Side-chain replacements in a nanobody designed against GrpE

The target was GrpE from Saccharopolyspora, a nucleotide exchange factor, and the sequence used may represent one domain of it. The site comprised a helical stretch, neighbouring strands and adjoining loops, and was rich in charged residues. All structures and binding effects described here were computed, not measured in a laboratory.

Target sequence: MDAPRSAAGELDQLRAERDEYLRALQRLKAEFSNYRKRMIRQQTQVVAEATEDLVRRLLPVLDALELGAQHVPDQLRPVLRQLQDTLAEEGLQRFEPIGADFDPTEQQAVADEPVVPLRPGSSRETVSSVLRPGYRLRGRLLRPALVRIRSRPRT

Starting binder, a nanobody of 120 residues: EVQLVESGGGLVQAGGSLRLSCAASGFTGSDPITTWYRQAPGKEREWVAAISRKGKTWYADSVKGRFTISRDNSKNTVYLQMNSLKPEDTAVYYCNVVIRVGGNLSREYWGQGTQVTVSS

Co-folded model of the target and the binder:
């Protein structure tokens, strides 16, 4: 075995170890930052799903408030309006497609007497009344509008 | 009468950018949500992005990180900045609002659409 190394050789070895620890620390910091970003994204998604579920469960309550506001409008319309505005700021849209073309992707027609067009393309189905409003939350359909439709000539 | 007018569509190469505008006129209140949809030929209408009156934004997964929705309430205009465009973004883009009119009645309005075509 050689005599003990000089102080310069020991210093070089310590610098190499420091540099190795610094590289490991930088890599660990990057990995932790990426993990944190992923966890925040996952938490945001969980909150969004819970919000959607809660709002879906509130739709019957909104229906009941709307019905009640027809009977006691002075007392209940201001409350209903404030609740609607609060939910709308979170992305809830209420829609009633009266007079629009029937759209089965967002509307559900009630089972009335069938309407049969005289020839293809000679008529269109339009919404004649809305029995229950539809709702979207942040672009996602929560509940289709329940509608009556009628067939009208194209002219 | 409420009218929505989309503009800013056109033909662009993949990787390019376009900025769509939805200008609203003829209503007396602020709508709570303005929403962009798109529809490619032969496909169902697809939701793209939404913005609330107070500026909260939401995006479909297919456009997150590439599209940015914003609004200018002084001009009653909502913008959709589309970056890093791909051929699958080719569609007619529509804006949509729902406005409360009298009591509980709501009316839904759609623009006429603006064509976006992304060539490969």
């Amino acid at each position: 075995m050689d005599a003990p190394r000089s102080a310069a050789g020991e210093l070089d070895q310590l610098r190499a170890e420091r540099d190795e620890y610094l590289r490991a620390l930088q890599r660990l910091k990057a990995e932790f930052s990426n993990y944190r970003k992923r966890m925040i994204r996952q938490q945001t998604q969980v909150v969004a799903e819970a919000t959607e579920d809660l709002v879906r469960r509130l739709l019957p309550v909104l229906d009941a408030l709307e019905l009640g506001a027809q009977h006691v409008p002075d007392q209940l319309r201001p409350v209903l309006r404030q609740l609607q505005d609060t939910l709308a700021e979170e992305g809830l849209q209420r829609f009633e497609p009266i007079g629009a073309d029937f759209d089965p992707t967002e509307q559900q027609a009630v089972a009335d007497e069938p309407v049969v067009p005289l020839r293809p393309g000679s008529s269109r189905e339009t919404v004649s009344s809305v029995l229950r409003p539809g709702y979207r939350l942040r672009g996602r359909l929560l509940r289709p509008a329940l509608v009556r439709i009628r067939s009208r000539p194209r002219t | 009468e409420v009218q929505l007018v989309e503009s800013g569509g056109g033909l662009v190469q993949a990787g390019g950018s376009l900025r769509l505008s939805c200008a609203a006129s003829g209503f007396t209140g602020s709508d709570p949500i303005t929403t962009w949809y798109r529809q490619a030929p032969g496909k169902e209408r697809e939701w793209v992005a939404a913005i609330s009156r107070k500026g909260k934004t939401w995006y479909a997964d297919s456009v997150k990180g590439r599209f940015t929705i914003s609004r200018d309430n002084s001009k009653n205009t909502v913008y959709l900045q589309m970056n890093s465009l791909k051929p699958e973004d080719t569609a007619v883009y529509y804006c949509n609002v729902v406005i409360r009119v009298g009591g509980n009645l709501s009316r839904e309005y759609w623009g006429q659409g603006t064509q976006v075509t992304v060539s490969s």

Residues are numbered sequentially along each chain, not by an antibody scheme. In the starting model, the binder's CDR1 lay against target Ala88, Gly91 and Gln93, and CDR2 met Glu89 and Glu90. CDR3 reached from the helix at Asp85 to the strand residues Gln93 to Phe95 and Arg136, while the framework added further contacts. Each trial was made from, and compared with, the best design so far.

Trial 1 put lysine in place of Ile33 in CDR1 and serine in place of Lys54 in CDR2. Ile33 had rested against target Gly91 and Gln93, and Lys54 had lain against Glu89, hydrogen bonding to it through the backbone. With both replacements, the complex was predicted to be less stable. No reliable binding geometry emerged. A charge introduced at a packed position or a shortened side chain beside Glu89 could have been responsible, but the two were not separated.

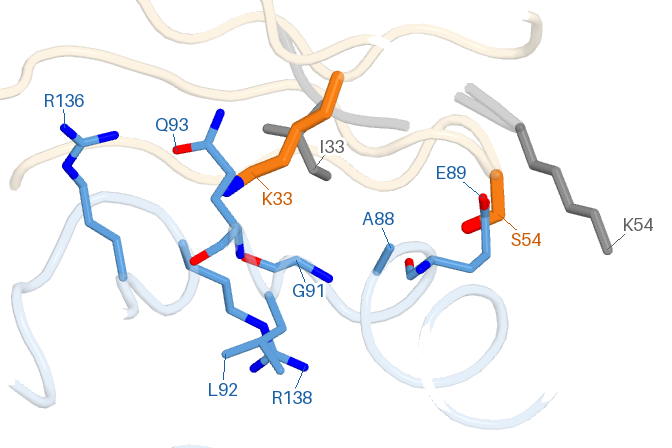
Lys33 and Ser54 laid onto the earlier pose near target Glu89, Gly91 and Gln93, with old side chains gray, new ones orange and target residues blue. Throughout, dashed lines are the polar contacts of just the one model drawn; the discussion ignores those that don't recur across predictions.

Trial 2 put arginine in place of Lys54, the neighbour of target Glu89, and aspartate in place of Gly103, a CDR3 residue with no steady target contact. The predicted result was improved binding. Arg54 kept the same contacts with Glu89, and Asp103 made no persistent contact in this model. Arginine preserves a long, positive side chain beside an acidic residue, but the contacts did not explain the gain, and neither replacement could be credited alone. Both were carried forward.

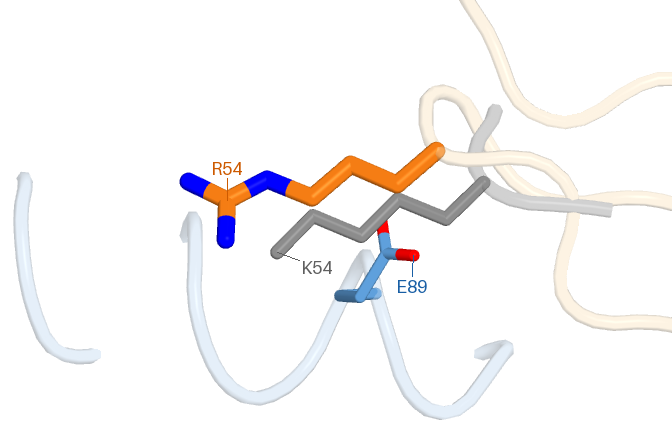
Arginine in place of Lys54, with target Glu89.

Trial 3 put lysine in place of Val98, a CDR3 residue that sat against target Gln93. With Lys98, the binder was predicted to fall far short of the best design so far. It could not be placed on the target with confidence. A long, charged side chain probably fitted poorly where a compact, nonpolar one had been, especially with target Arg94 and Arg136 nearby.

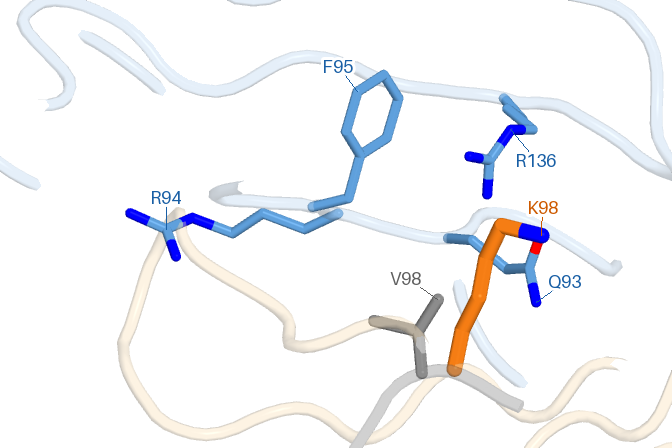
Lysine in place of Val98, laid onto the earlier pose beside target Gln93, Arg94 and Arg136.

Trial 4 put valine in place of Ile33 and lysine in place of Ser106 in CDR3. Ile33 had touched target Ala88, Gly91 and Gln93, while Ser106 had hydrogen bonded to Arg94, including its backbone, and through its own backbone to Glu96. The doubly altered binder was expected to form a much less stable complex. Its pose was uncertain. Lysine removed a hydroxyl and brought positive charge toward Arg94, a plausible cause, although valine's share was unknown.

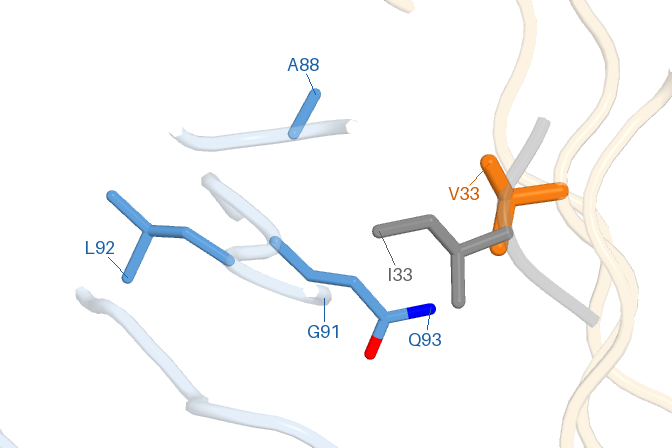
Valine in place of Ile33, with target Ala88, Gly91 and Gln93.

Trial 5 put tryptophan in place of Ile33, again at the contact with target Ala88, Gly91 and Gln93. The prediction was much poorer binding, and no dependable pose was found. The binder approached the target's main chain closely here, and probably had too little room for an indole ring.

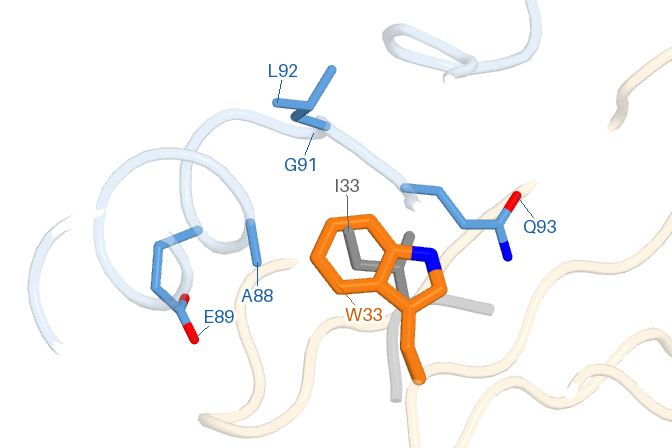
Tryptophan in place of Ile33, with target Ala88, Gly91 and Gln93.

Trial 6 put glycine in place of Arg107, a CDR3 residue without a lasting target contact. With Gly107, the binder was predicted to underperform the best design so far by a wide margin. The model no longer settled on a binding mode. No lost contact accounted for this, though glycine may have loosened the loop between the interface residues Ser106 and Glu108.

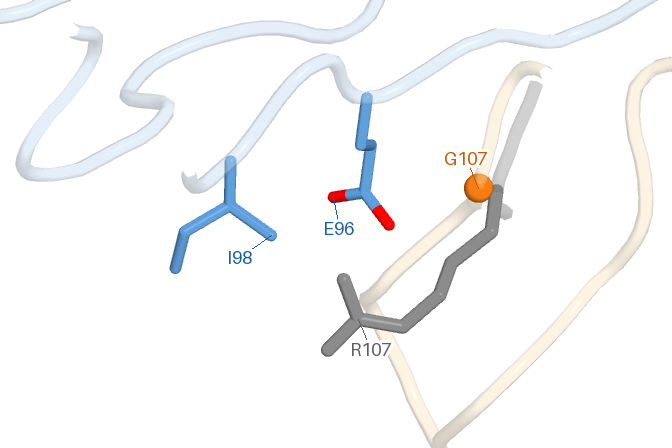
Glycine in place of Arg107, laid onto the earlier pose near target Glu96 and Ile98.

Trial 7 put leucine in place of Val98, against target Gln93. This replacement was expected to make the complex far less stable, and it left the binder's placement unresolved. Since leucine is also nonpolar, hydrophobicity alone seemed insufficient. Valine branches at the beta carbon, next to the backbone, whereas leucine and lysine do not, and that shape may have mattered.

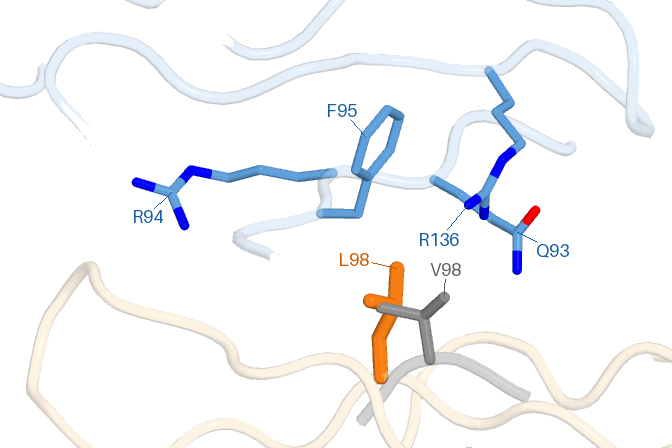
Leucine in place of Val98, with target Gln93, Arg94 and Phe95.

Trial 8 put tryptophan in place of Arg107, which had no regular partner on the target. The computed result was much poorer binding, without a trustworthy pose. Neither the smallest residue nor the largest had substituted for arginine. Its charge or its influence on CDR3 shape may have been needed, but the contacts offered no explanation.

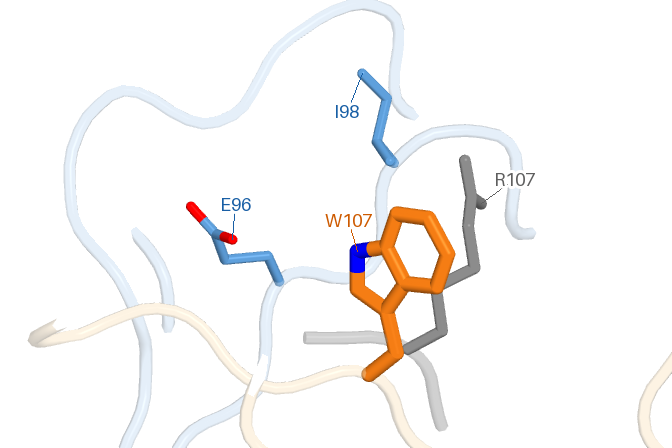
Tryptophan in place of Arg107, laid onto the earlier pose near target Glu96 and Ile98.

Trial 9 put threonine in place of Ser106, the hydrogen-bonding partner of target Arg94 and Glu96. With Thr106, the binder was predicted to roughly match the best design so far. It kept the bond to the Arg94 backbone but lost the other bond to Arg94 and the one to Glu96. Binder Ile33 also lost contact with target Gln93, and binder Arg100 lost a hydrogen bond to Gln84. A small side chain with a hydroxyl apparently sufficed, but serine was retained.

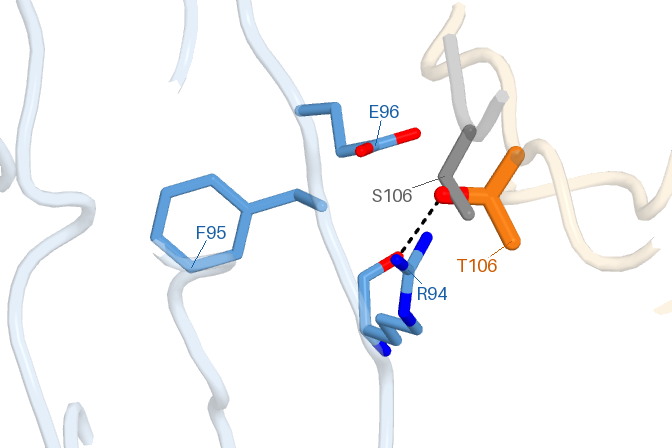
Threonine in place of Ser106, with target Arg94, Phe95 and Glu96.

Trial 10 put isoleucine in place of Ser106, at the same hydrogen bonds to target Arg94 and Glu96. The complex was expected to be far less stable, and no convincing pose remained. Isoleucine is branched like threonine but is larger and lacks a hydroxyl, so it probably could not satisfy the polar groups of the target strand.

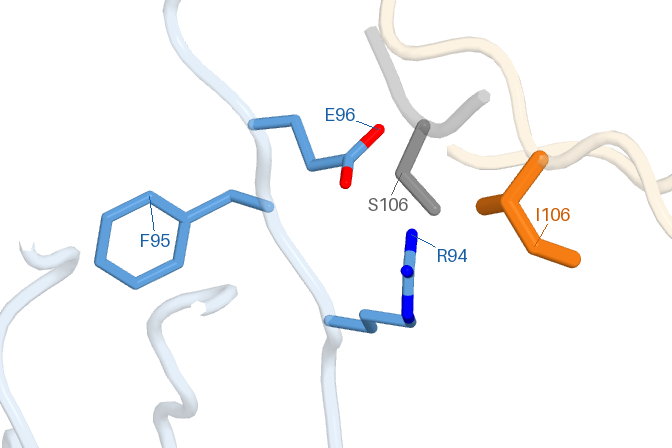
Isoleucine in place of Ser106, with target Arg94, Phe95 and Glu96.

Trial 11 put lysine in place of Ser106, this time alone, opposite target Arg94 and Glu96. Much poorer binding was predicted, with the binder's position poorly defined. This replacement was therefore enough to account for the outcome of trial 4, leaving the effect of Val33 undetermined. The series suggested a need for a short, hydroxyl-bearing side chain.

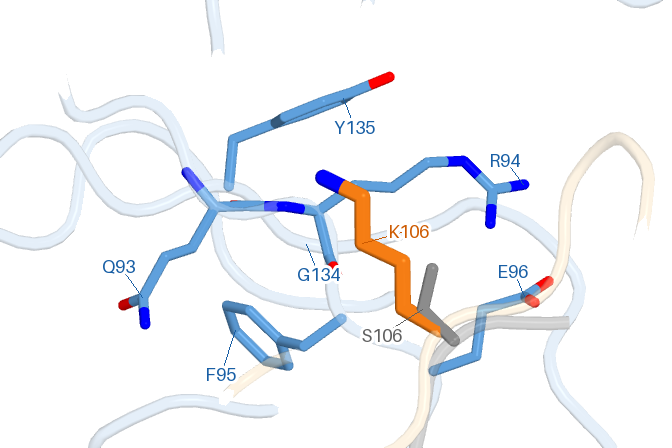
Lysine in place of Ser106, laid onto the earlier pose near target Arg94, Phe95 and Glu96.

Trial 12 put valine in place of Leu105, a CDR3 residue that only grazed target Arg94, Glu96 and Ile98. With Val105, the binder was predicted to underperform the best design so far. No firm pose was obtained. Such light contacts hardly explained the loss, although a shorter, beta-branched residue might have disturbed the backbone next to Ser106.

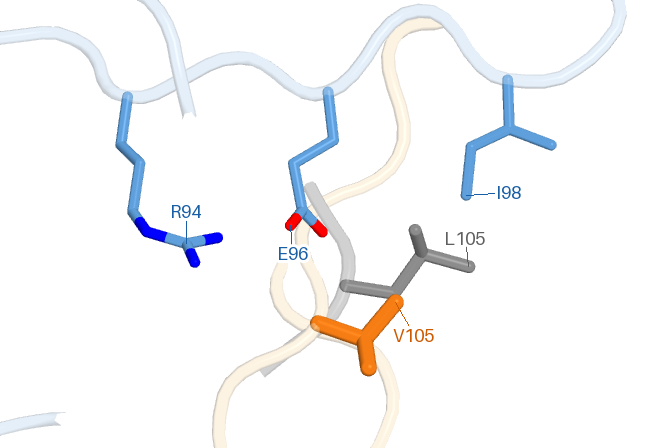
Valine in place of Leu105, with target Arg94, Glu96 and Ile98.

Trial 13 put alanine in place of Gly55, which lay in CDR2 in marginal contact with target Glu89. The complex was expected to be about as stable as before. Ala55 made no steady contact, and binder Ile33 lost its packing against target Gln93. The loop's edge apparently had room for a methyl group but nothing to gain from it, and glycine was kept.

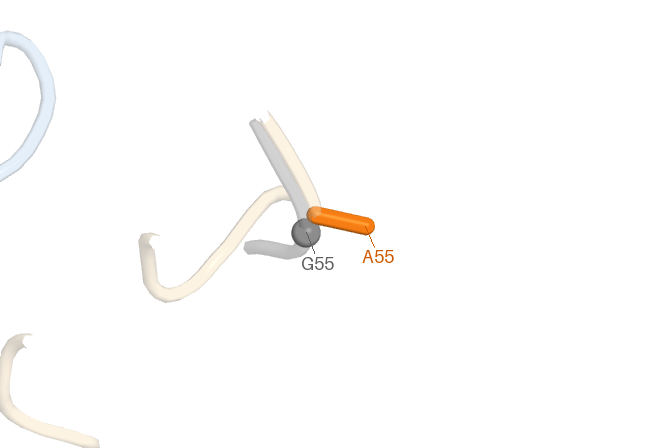
Alanine in place of Gly55, with no target residue close enough to be drawn.

Trial 14 put serine in place of Glu108 in CDR3. The glutamate had formed a salt bridge with target Arg136 while lying near the like-charged Glu106. The prediction was much poorer binding, and the pose became unreliable. Serine has neither the charge nor the reach for that salt bridge, whose loss probably outweighed any relief of repulsion.

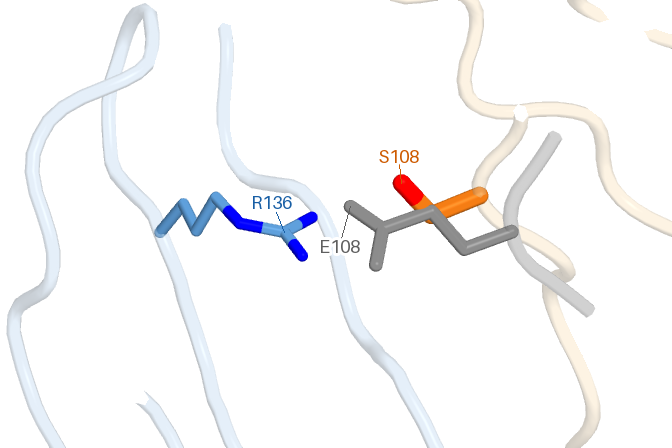
Serine in place of Glu108, with target Arg136.

Trial 15 put threonine in place of Ser52, a CDR2 residue that touched and hydrogen bonded to target Glu89. With Thr52, the binder was predicted to outperform the best design so far. Both interactions persisted, although binder Trp58 lost contact with target Gly91. No new contact explained the gain, but the added methyl group may have steadied the hydroxyl's orientation. Thr52 was carried forward.

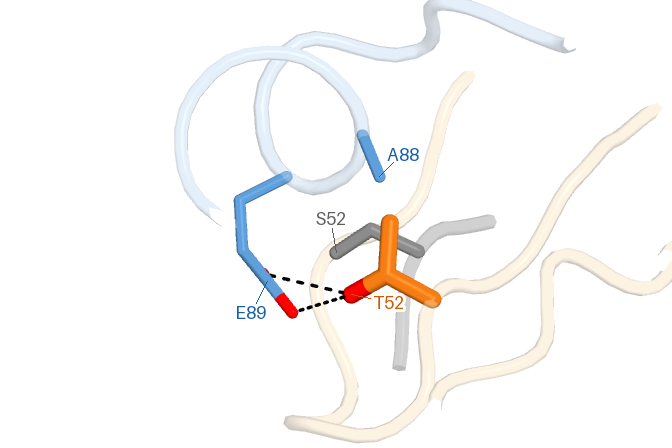
Threonine in place of Ser52, with target Ala88 and Glu89.

Trial 16 put histidine in place of Arg54, which lay against target Glu89 with a backbone hydrogen bond, and methionine in place of Glu108, the salt-bridge partner of Arg136. Together they were expected to make the complex far less stable. No credible pose resulted. Loss of the salt bridge was a likely contributor, as in trial 14, but histidine's effect could not be separated from it.

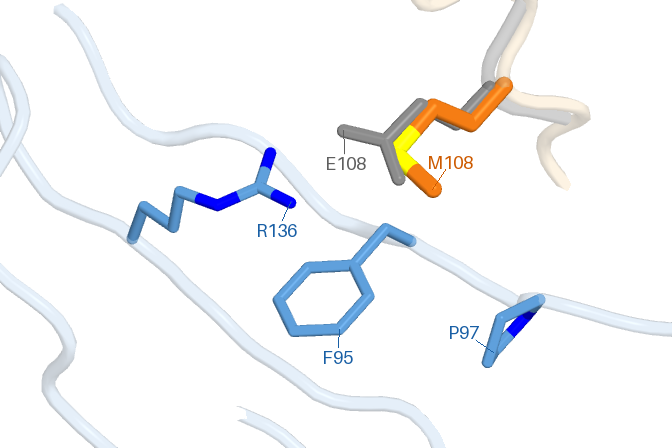
Methionine in place of Glu108, laid onto the earlier pose near target Phe95, Pro97 and Arg136.

Trial 17 put alanine in place of Ile33, which still rested on target Ala88, Gly91 and Gln93. The computed result was improved binding. Ala33 had no steady target contact, but binder Trp58 gained a hydrogen bond to the backbone of target Glu89. Removing bulk may have let CDR2 seat more favorably, consistent with the poor prediction for tryptophan at position 33. Ala33 was carried forward.

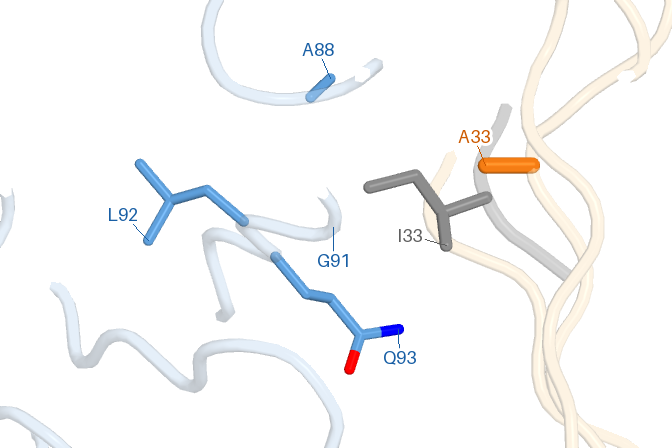
Alanine in place of Ile33, with target Ala88, Gly91 and Gln93.

Trial 18 put isoleucine in place of Val98, against target Gln93. With Ile98, the binder was predicted to surpass the best design so far. The new side chain touched both Gln93 and Arg94. Binder Leu105 gained packing against target Glu96, and Ser106 gained a hydrogen bond to Arg94 and a backbone-to-backbone bond with Glu96. Unlike leucine, isoleucine keeps valine's beta branch while adding a carbon, which probably helped CDR3 fit along the strand. It was retained.

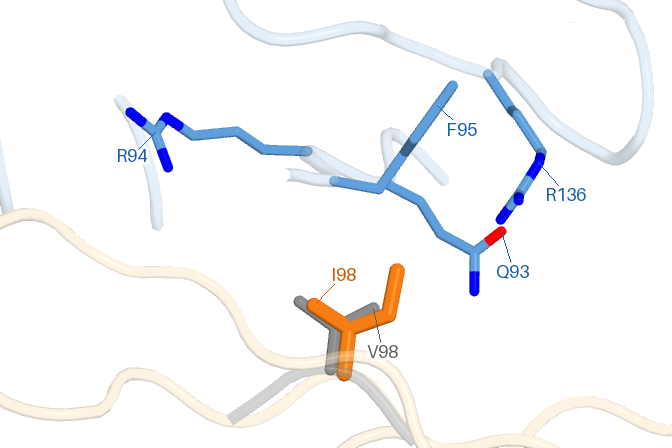
Isoleucine in place of Val98, with target Gln93, Arg94 and Phe95.

The design from trial 18 was the best overall, carrying Ala33, Thr52, Arg54, Ile98 and Asp103. It was predicted to bind far better than the starting design, with a confidently modelled interface in which Asp103 now formed a salt bridge with target Arg77.

Final binder: EVQLVESGGGLVQAGGSLRLSCAASGFTGSDPATTWYRQAPGKEREWVAAITRRGKTWYADSVKGRFTISRDNSKNTVYLQMNSLKPEDTAVYYCNVIIRVGDNLSREYWGQGTQVTVSS

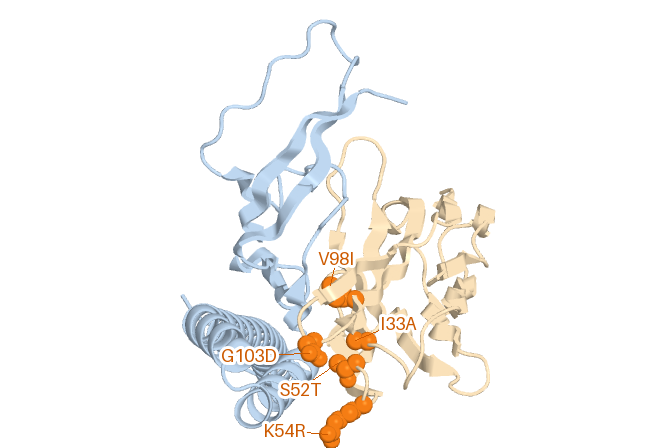
The whole final complex, with the target pale blue, the binder pale orange and the side chains that differ from the start as orange spheres.

The predictions favored a binder that fitted closely along the target strand from Gln93 to Glu96. This called for a beta-branched, nonpolar side chain at binder position 98, preferably isoleucine, and serine or threonine at 106, while binder Thr35, Tyr37 and Asn96 hydrogen bonded to Gln93. At target Glu89, the preferred arrangement was threonine at 52 and a long, basic residue at 54, with alanine at nearby position 33.

Complementary charges surrounded these contacts. The pairing of binder Glu108 with target Arg136 had the most direct support. The final model also paired binder Arg45, Lys56, Arg100 and Asp103 with target Glu106, Glu90, Asp85 and Arg77, respectively, and set binder Trp47 and Trp58 against Arg138, although none of these was tested individually. The predictions argued against a bulky ring at 33, lysine or leucine at 98, larger side chains lacking a hydroxyl at 106, and removal of the charge at 108. They also favored keeping Leu105 and Arg107, even though both had made little or no target contact when they were replaced.